# Reading a Helical Interface: Successive Changes to a Minibinder

The target is a toll/interleukin-1 receptor domain-containing protein from Bacteria.

Target sequence: MKKIFISHSSEDKEIIGELITLIEGMGVKSEQIFCSSFEGYGIRLGANWLDAIREELTDETLVLFVLTTNFYNSHMCQCELGAVWANTMEHIPILVPPLTTKDLEYILRNHQSMMITDKDKLNSLNDQVTEWMGIKPNKASIWQMKCDKFLADMENIITKKYVM

Starting binder sequence, 84 residues: MKIEELLELLEEIAEFFETEEQKEFMKEVMDKVIELDKNGEFKAGPLVLHLMYISDYGKEQGINTEEFLEALFKVIEAIAELFQ

Folding the sequences together gives this model.
């Protein structure tokens, strides 16, 4: 069964909650969405965070990387990004302001990264996720309503907790 | 830890690439890693991005074996240790 895995810093839970709601709004079932940080998932046990990545993430997994300043303030999160990326086939980096896509696009120019606040890219994400999951997209009016609510809620979170 | 140890691990990854085009790709990446050191950007983030680039290239070339993944993971572990 295809699934979506959201890789994120444990400090970004509010953003992740809104993202899960958006993905469910695309028609993805809750049991197909997994949300965890390897920072907090296996690392406390000390040994085998790389083995956990190999066992839990498969080639039936689409990985969404939610990249924030919290994420990049940890060398371990950055290393986990590399390990998850190498282990999986389908990835979408999603950047949260004040981060930008410039450096990522320079190196990984064949990948479609996006700013979480970019409505055109959210429309593209909806197309990609629904196609990958093999589900029929919602009518455009329904999707645009959900997307507009997500963007409004995201703007409030970013302004209060992530700078501007 | 020194950039030389990282470059040795990258040479092990380079052994998975057989064609002249593939060898040129890996040489360019290793040159860029050397430039990171010269430019004061020898940091976990930029290094991991280059490793992700190597991983993507390998997949495009049909190189996605358990042995190749192990080699990538050795570099990731080295980066994690270097910047703890």
């Amino acid at each position: 069964m295809k699934k979506i895995f959201i890789s994120h810093s444990s400090e970004d839970k509010e953003i992740i909650g809104e993202l899960i709601t958006l993905i469910e709004g695309m028609g993805v079932k809750s049991e197909q969405i997994f949300c965890s940080s390897f920072e907090g998932y296996g690392i406390r046990l000390g040994a085998n965070w790389l083995d956990a990545i190999r066992e839990e993430l498969t080639d039936e997994t689409l990985v969404l990387f939610v990249l924030t300043t919290n994420f990049y303030n940890s060398h371990m999160c950055q290393c986990e990004l590399g390990a998850v990326w190498a282990n999986t086939m389908e990835h979408i980096p999603i950047l949260v302001p004040p981060l930008t896509t410039k450096d990522l696009e320079y190196i990984l120019r064949n990948h479609q990264s996006m700013m979480i606040t970019d409505k055109d890219k959210l429309n593209s994400l909806n197309d990609q996720v629904t196609e990958w999951m093999g589900i029929k997209p919602n009518k455009a009016s329904i999707w645009q309503m959900k997307c507009d609510k997500f963007l409004a809620d995201m703007e409030n979170i970013i302004t209060k907790k992530y700078v501007m | 830890m020194k950039i030389e140890e990282l470059l040795e691990l990258l040479e092990e990854i380079a052994e998975f690439f057989e064609t002249e085009e593939q060898k040129e790709f890996m040489k360019e990446v290793m040159d860029k890693v050397i430039e990171l050191d010269k430019n004061g950007e020898f940091k976990a983030g930029p290094l991991v991005l280059h490793l992700m680039y190597i991983s993507d290239y390998g997949k495009e070339q049909g190189i996605n074996t358990e042995e190749f993944l192990e080699a990538l993971f050795k570099v990731i572990e080295a980066i994690a240790e270097l910047f703890q």

Every structure and every binding outcome described here was computed by a prediction model; none was measured.

## Round 1

Three changes came together: methionine 52 to arginine and aspartate 56 to proline on the binder's helix 3, and alanine 80 to isoleucine on helix 4. Met52 had packed against the target's Leu81, Gly82, Trp85 and Leu108. Asp56 had hydrogen-bonded to target Trp85 and His111, and Ala80 had lain against target Cys79.

Following these changes, predicted binding to the target was greatly reduced, and the starting design remained the best design so far. The model found no placement of the variant it could trust, so no new contacts can be read. Proline generally disrupts a helix, which may have contributed, but the three changes cannot be separated.

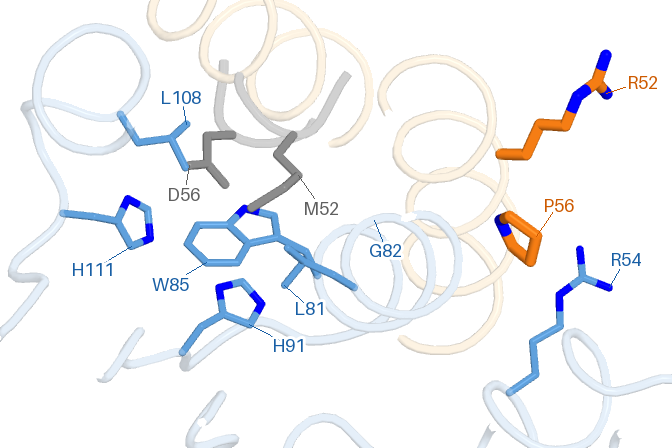
Methionine 52 to arginine and aspartate 56 to proline, with the old side chains in gray, the new ones in orange and target residues including Leu81, Trp85 and Leu108 in blue. Each close-up shows one of several predicted models, with close polar atoms joined by dashes; the text goes by what most predictions agree on, which may be fewer bonds.

## Round 2

All three changes fell on helix 4: leucine 69 to methionine, phenylalanine 73 to tyrosine, and phenylalanine 83 to tryptophan. Leu69 had packed on the target's Ala86 and Asn87, and Phe73 on its Leu50, Arg54 and Ala83. Phe83 had packed on target His75, and its backbone had hydrogen-bonded to the same residue.

The trio, compared with the best design so far, was predicted to reduce affinity for the target by a wide margin, and it was set aside. Met69 kept only a faint contact with Ala86. Tyr73 gained a hydrogen bond to Asn87 but lost Ala83, while Trp83 still packed on His75 without the backbone bond. One plausible reason is that tyrosine's hydroxyl brought polarity to a largely greasy contact.

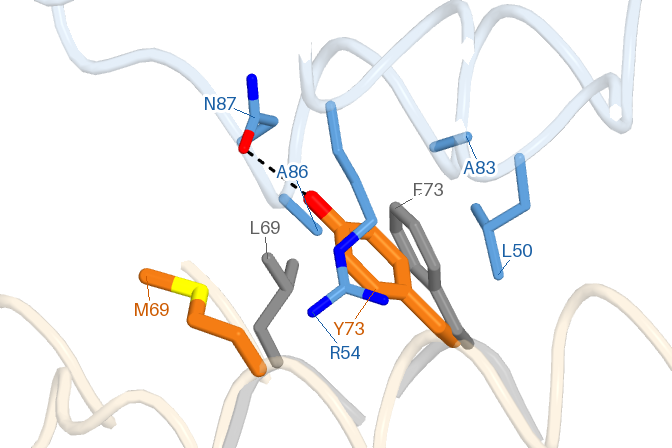
Phenylalanine 73 to tyrosine and leucine 69 to methionine, near target residues Leu50, Arg54, Ala83, Ala86 and Asn87.

## Round 3

This round joined leucine 69 to phenylalanine, phenylalanine 73 to tyrosine, and glutamate 77 to asparagine, again on helix 4. Leu69 and Phe73 had the contacts just described, and Glu77 had packed on the target's Leu50.

Looking at this combination, the predicted binding verdict was strongly unfavorable, and the starting design stayed in place. Phe69 touched Ala86 but no longer Asn87. Tyr73 kept Leu50 and Ala83, lost Arg54, and again hydrogen-bonded to Asn87. Asn77 held no steady contact. Losing that last contact may have mattered, though the changes were not tried apart.

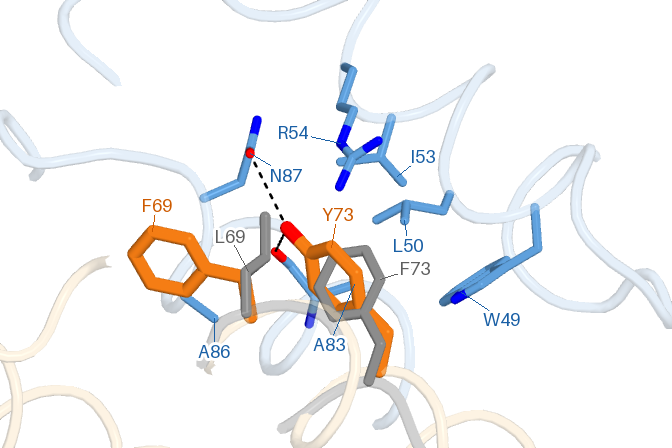
Leucine 69 to phenylalanine and phenylalanine 73 to tyrosine, near target residues Leu50, Arg54, Ala83, Ala86 and Asn87.

## Round 4

A single change was made: phenylalanine 73 to asparagine. In the starting design, Phe73 packed on the target's Leu50, Arg54 and Ala83.

A quick pass on this change: it seemed to hurt binding, by the model's prediction, and it was not kept. Asn73 touched only Leu50. Elsewhere, the salt bridge between the binder's Glu70 and target Arg54 disappeared. Because the change stood alone, the predicted loss belongs to it. Asparagine is smaller and more polar than phenylalanine, and so probably a poorer partner for Leu50 and Ala83.

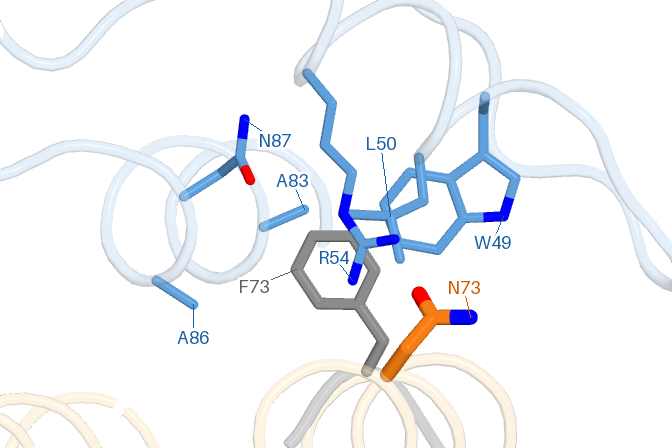
Phenylalanine 73 to asparagine, near target residues Leu50, Arg54, Ala83 and Asn87.

## Round 5

Again there was one change: glutamate 70 to aspartate, on helix 4. Glu70 had formed a salt bridge with the target's Arg54.

Should the binder carry this change, the model predicted, its affinity for the target would rise. The variant became the best design so far and was carried forward. Asp70 kept the salt bridge, and the neighboring Leu69 now packed on Arg54 as well. The acid's charge was unchanged, so its shorter side chain may simply have suited this spot better; the contacts alone do not settle the matter.

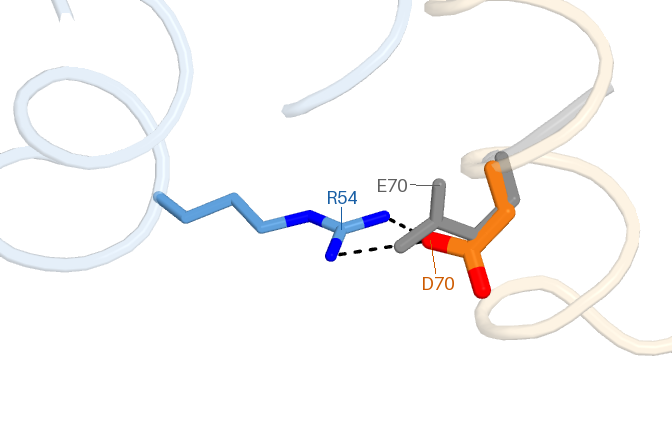
Glutamate 70 to aspartate, beside target residue Arg54.

## Round 6

Three changes were combined: valine 48 to leucine on helix 3, and aspartate 70 to glutamate and phenylalanine 83 to asparagine on helix 4. Val48 had packed on the target's Gln78 and Cys79, Asp70 had paired with Arg54, and Phe83 had packed on His75 with a backbone hydrogen bond to it.

Following these changes, predicted binding was greatly reduced, and the round 5 design stayed in front. Leu48 kept both of its contacts. Glu70 had no steady partner here, although the same residue had paired with Arg54 in the starting design, and Asn83 only grazed His75. The missing charge pair offers one likely reason, but the round does not isolate it.

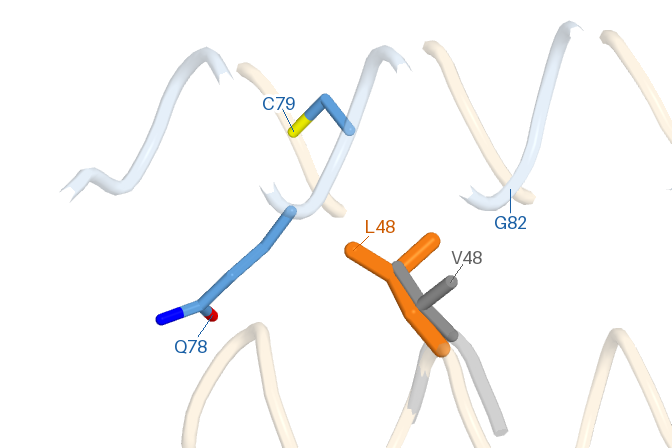
Valine 48 to leucine, near target residues Gln78, Cys79 and Gly82.

## Round 7

Helix 4 took three changes: phenylalanine 73 to tryptophan, glutamate 77 to alanine, and isoleucine 79 to leucine. Phe73 had packed on the target's Leu50, Arg54 and Ala83, Glu77 on Leu50, and Ile79 on Cys79.

The set, compared with the best design so far, was predicted to reduce affinity for the target severely, and it was dropped. Trp73 kept all three of its predecessor's contacts. Ala77 had none, and Leu79 scarcely met Cys79. Alanine's short side chain probably could not reach Leu50, but how much that cost is unknown.

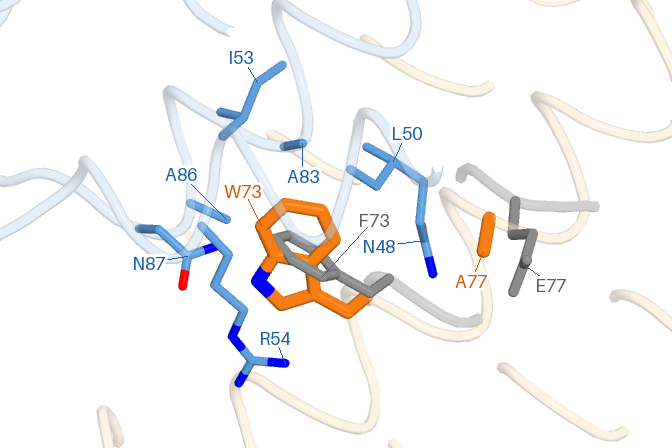
Phenylalanine 73 to tryptophan and glutamate 77 to alanine, near target residues Leu50, Arg54, Ala83 and Asn87.

## Round 8

Position 73 changed alone, from phenylalanine 73 to methionine. The phenylalanine had packed on the target's Leu50, Arg54 and Ala83.

Looking at this change, the predicted binding verdict was neutral, so the best design so far still carried phenylalanine. Met73 packed on Leu50 and Ala83 but not on Arg54. Where asparagine alone had been predicted to cost affinity, methionine did not, probably because it is also hydrophobic.

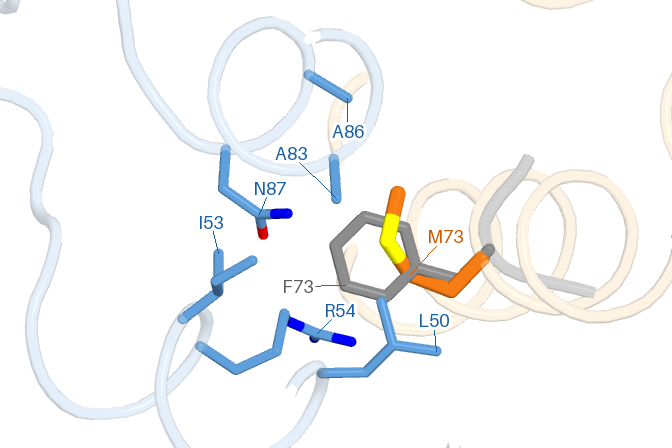
Phenylalanine 73 to methionine, near target residues Leu50, Arg54, Ala83 and Ala86.

## Round 9

This round brought valine 48 to asparagine and leucine 49 to arginine on helix 3, with phenylalanine 73 to glycine on helix 4. Val48 had packed on the target's Gln78 and Cys79, Leu49 on Ile107, and Phe73 on Leu50, Arg54 and Ala83.

A quick pass on the three: they seemed, by prediction, to hurt binding badly, and none was kept. Asn48 held only Gln78, Arg49 still packed on Ile107, and Gly73 touched nothing. Glycine has no side chain to pack, which likely explains the empty spot at 73, though not necessarily the whole loss.

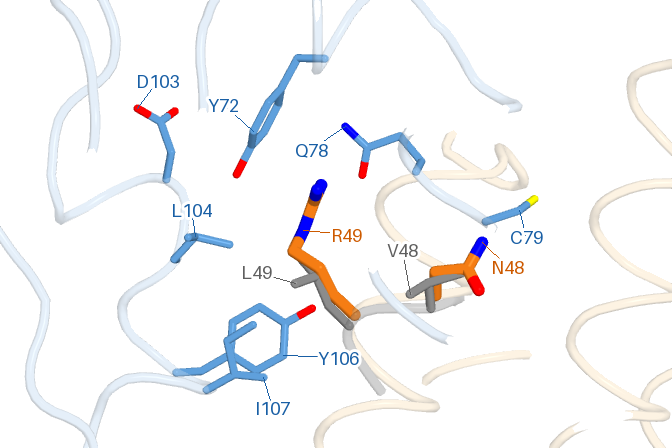
Valine 48 to asparagine and leucine 49 to arginine, near target residues Gln78, Cys79 and Ile107.

## Round 10

The changes were methionine 52 to leucine and serine 55 to alanine on helix 3, and isoleucine 76 to leucine on helix 4. Met52 had packed on the target's Leu81, Gly82, Trp85 and Leu108, Ser55 on Ala86, and Ile76 on Trp49, Cys79, Gly82 and Ala83.

Should the binder carry all three, its affinity for the target was predicted to fall sharply; the round 5 design held its place. The model again gave no trustworthy placement, so there are no contacts to compare. All three replacements are hydrophobic, and nothing in the available contacts explains the result.

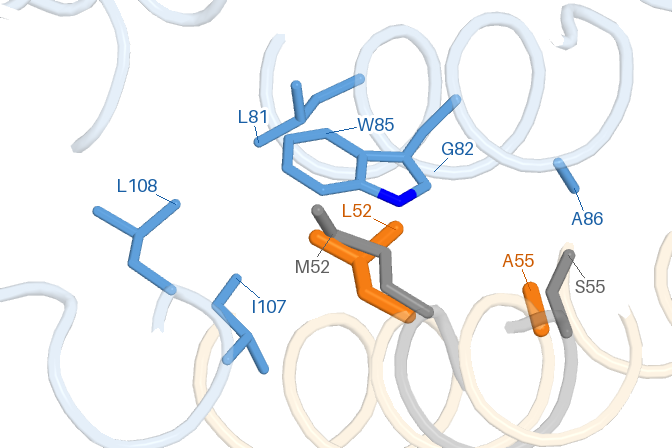
Methionine 52 to leucine and serine 55 to alanine, near target residues Leu81, Trp85, Ala86 and Leu108.

## Round 11

Alanine 44 to serine, at the start of helix 3, joined leucine 69 to lysine and phenylalanine 73 to methionine on helix 4. Ala44 had packed on the target's His75, Leu69 on Arg54, Ala86 and Asn87, and Phe73 on Leu50, Arg54 and Ala83.

Following these changes, predicted binding to the target was enhanced, and all three were carried forward. Ser44 hydrogen-bonded to His75 and Gln78. Lys69 made only light contact with Asp59, Ala86 and Asn87, and Met73 packed on Arg54 and Ala83. Methionine alone had been neutral in round 8, so the gain may owe more to serine's new polar contacts or to lysine, but the two were not separated.

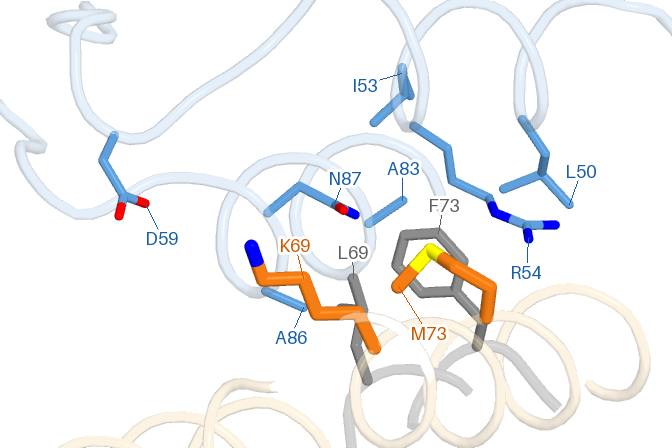
Leucine 69 to lysine and phenylalanine 73 to methionine, near target residues Arg54, Asp59, Ala83 and Asn87.

## Round 12

One change was made on helix 3: leucine 49 to tyrosine. In the round 11 design, Leu49 packed on the target's Glu105 and Ile107.

The change, compared with the best design so far, was predicted to preserve affinity for the target, and leucine was retained. Tyr49 still packed on Ile107 but not on Glu105, and some neighboring hydrogen bonds to Gln78 were lost. Tyrosine's aromatic ring can still pack against a greasy residue, which may be why little changed.

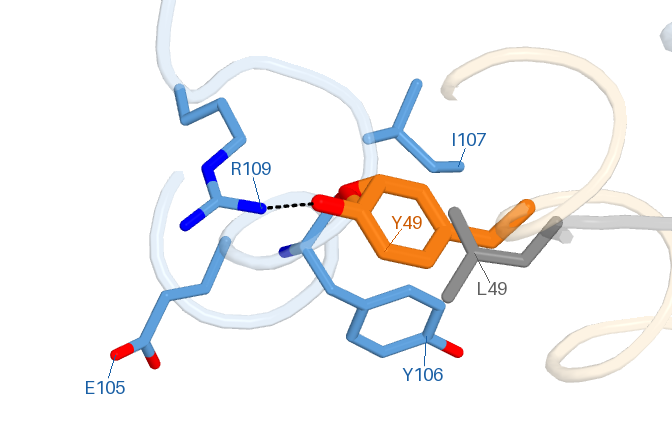
Leucine 49 to tyrosine, near target residues Glu105, Tyr106 and Ile107.

## Round 13

Glycine 58 to alanine on helix 3 came with lysine 69 to leucine and phenylalanine 83 to tyrosine on helix 4. Gly58 had no steady target contact, Lys69 lightly touched the target's Asp59, Ala86 and Asn87, and Phe83 packed on His75.

Looking at the three together, the predicted binding verdict was unfavorable, and they were not kept. Ala58 remained without contact. Leu69 lightly touched Arg54, Ala86 and Asn87 but not Asp59, and Tyr83 lost His75. Leucine cannot pair with acidic Asp59 as lysine might, one possible reason among several.

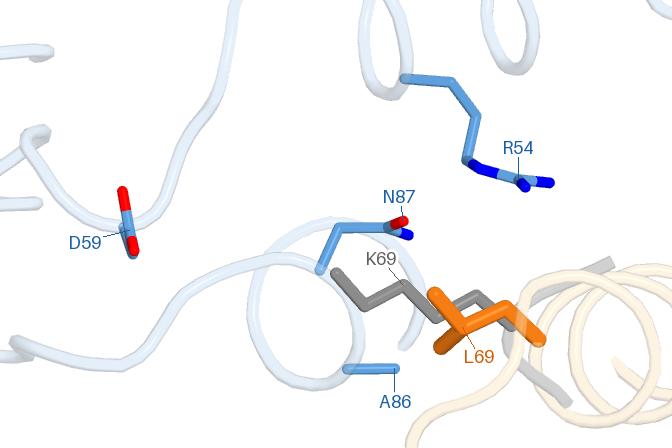
Lysine 69 to leucine, near target residues Arg54, Asp59, Ala86 and Asn87.

## Round 14

The changes were aspartate 56 to asparagine on helix 3, with aspartate 70 to asparagine and alanine 80 to histidine on helix 4. Asp56 had hydrogen-bonded to the target's Trp85 and packed on it and Ile107. Asp70 had paired with Arg54, and Ala80 had packed on Met76 and Cys79.

A quick pass on this set: it seemed to hurt binding, the model predicted, and the round 11 design stood. Asn56 kept its Trp85 contacts but lost Ile107. His80 packed on Trp49 and Cys79, and its backbone hydrogen-bonded to His75. Asn70 retained a hydrogen bond to Arg54, but an uncharged side chain cannot form a salt bridge, which may account for part of the loss.

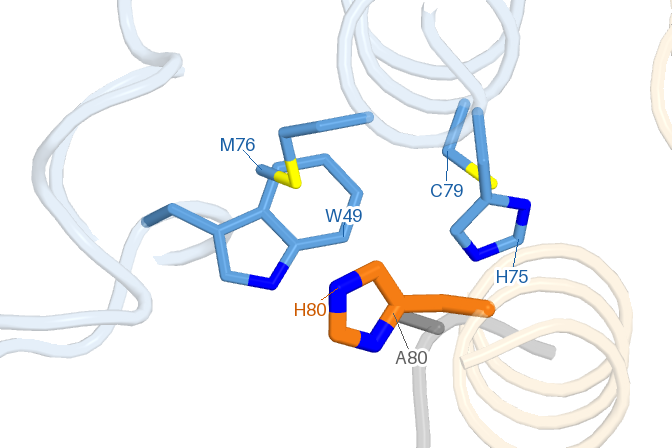
Alanine 80 to histidine, near target residues Trp49, His75, Met76 and Cys79.

## Round 15

Helix 4 received aspartate 70 to glutamate, methionine 73 to leucine, and phenylalanine 83 to threonine. Asp70 had paired with the target's Arg54, Met73 had packed on Arg54 and Ala83, and Phe83 on His75.

Should the binder carry these changes, its predicted affinity for the target would hold steady, and the best design so far was left as it was. Glu70 kept the salt bridge, Leu73 packed on Ala83 alone, and Thr83 hydrogen-bonded to His75. The preserved charge pair probably helped keep things level, though gains and losses among the three could also have canceled.

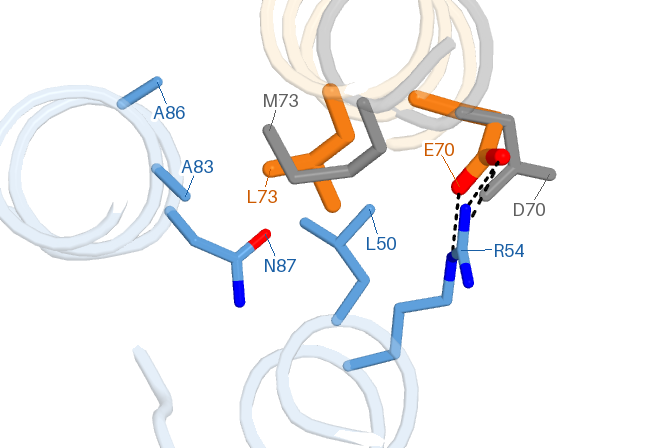
Aspartate 70 to glutamate and methionine 73 to leucine, near target residues Leu50, Arg54, Ala83 and Ala86.

## Round 16

Serine 44 to valine on helix 3 was joined by glutamate 77 to arginine and phenylalanine 83 to tyrosine on helix 4. Ser44 had hydrogen-bonded to the target's His75 and Gln78, Glu77 had packed on Leu50, and Phe83 on His75.

Following these changes, predicted binding to the target was enhanced, and the variant became the best design so far. Val44 and Tyr83 both packed on His75. Arg77 formed a salt bridge with Asp51, and the unchanged Lys69 now formed one with Asp59. Replacing an acid with a base near acidic Asp51 is a likely contributor, but the round does not isolate it.

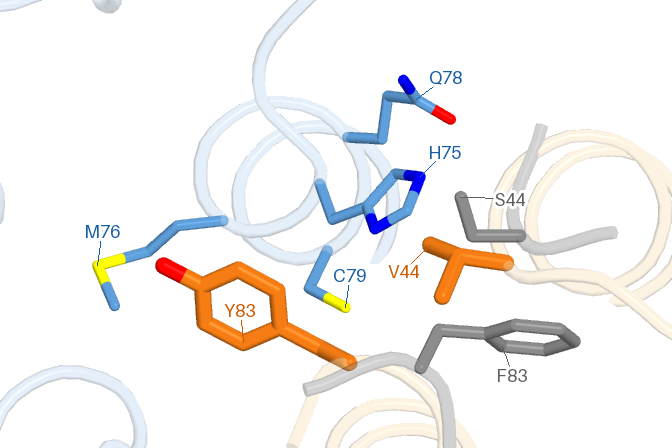
Serine 44 to valine and phenylalanine 83 to tyrosine, near target residues His75, Gln78 and Cys79.

## Round 17

The changes were valine 44 to alanine on helix 3, and lysine 69 to leucine and aspartate 70 to glutamate on helix 4. Val44 had packed on the target's His75. Lys69 had packed on Arg54 and Asn87 and paired with Asp59, and Asp70 had paired with Arg54.

The trio, compared with the best design so far, was predicted to reduce affinity for the target by a large margin, and it was rejected. Ala44 still met His75, and Glu70 still paired with Arg54. Leu69 packed only on Ala86. The lost pairing with Asp59 is a plausible reason, but not a proven one.

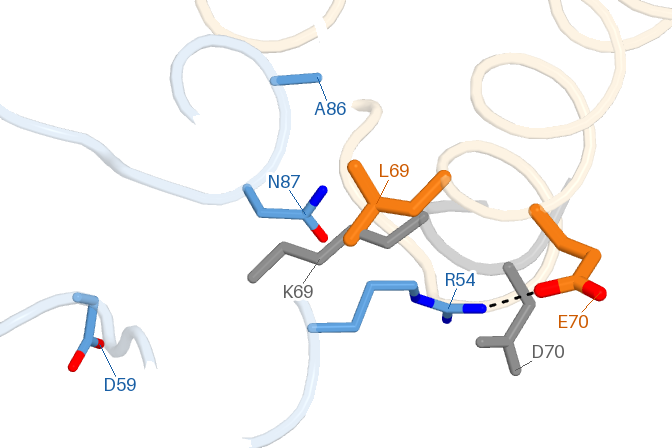
Lysine 69 to leucine and aspartate 70 to glutamate, near target residues Arg54, Asp59, Ala86 and Asn87.

## The Resulting Design

The round 16 design finished as the overall best, predicted to bind far better than the starting design, with a confidently modelled interface. It carries valine 44, lysine 69, aspartate 70, methionine 73, arginine 77 and tyrosine 83.

Final binder sequence: MKIEELLELLEEIAEFFETEEQKEFMKEVMDKVIELDKNGEFKVGPLVLHLMYISDYGKEQGINTEEFKDALMKVIRAIAELYQ

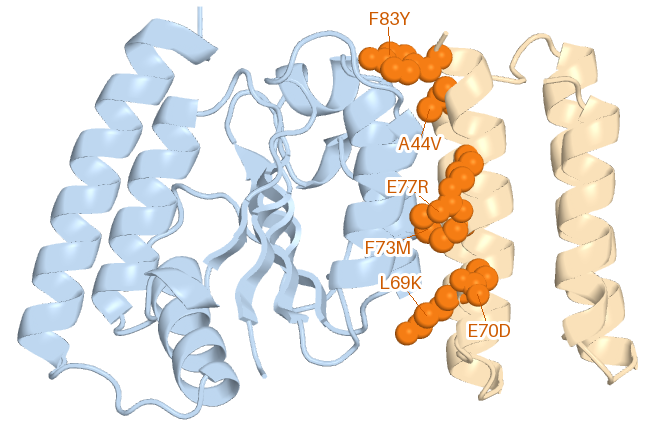
The whole final complex, with the target in pale blue, the binder in pale orange and the side chains that differ from the start as orange spheres.

## What This Target Wants from a Binder

The predictions favor two binder helices with different duties. Helix 3 supplies much of the greasy contact. Met52 sits against the target's Leu81, Trp85, Ile107 and Leu108, and both rounds that replaced it, with arginine or leucine, fared far worse, always in company. Leu49 packs near Ile107, where tyrosine alone was tolerated. Val48 is best left alone on present evidence, since leucine and asparagine appeared only in combinations that did badly. Asp56 and Lys59 add polar contacts around Trp85; Lys59 was never changed.

Helix 4 supplies charge matched to the target. An acid at 70 suits Arg54. Aspartate alone was predicted to improve on glutamate, although a later return to glutamate, within a group, came out neutral. Lysine at 69 can pair with Asp59, and arginine at 77 with Asp51. Both arrived in groups that improved the prediction, and both rounds that returned 69 to leucine did worse, but neither effect was isolated.

Position 73 favors a hydrophobic side chain facing Leu50 and Ala83. Methionine alone matched phenylalanine, and asparagine alone was worse. Tyrosine, tryptophan and glycine appeared only in groups that fared far worse. Near His75, valine at 44 and tyrosine at 83 belong to the best design, yet tyrosine also appeared in a losing group, so that preference is weak.

What the predictions advise against, then, is a polar residue at 73 and, more tentatively, the loss of charge at 69, 70 or 77 and any disturbance of Met52.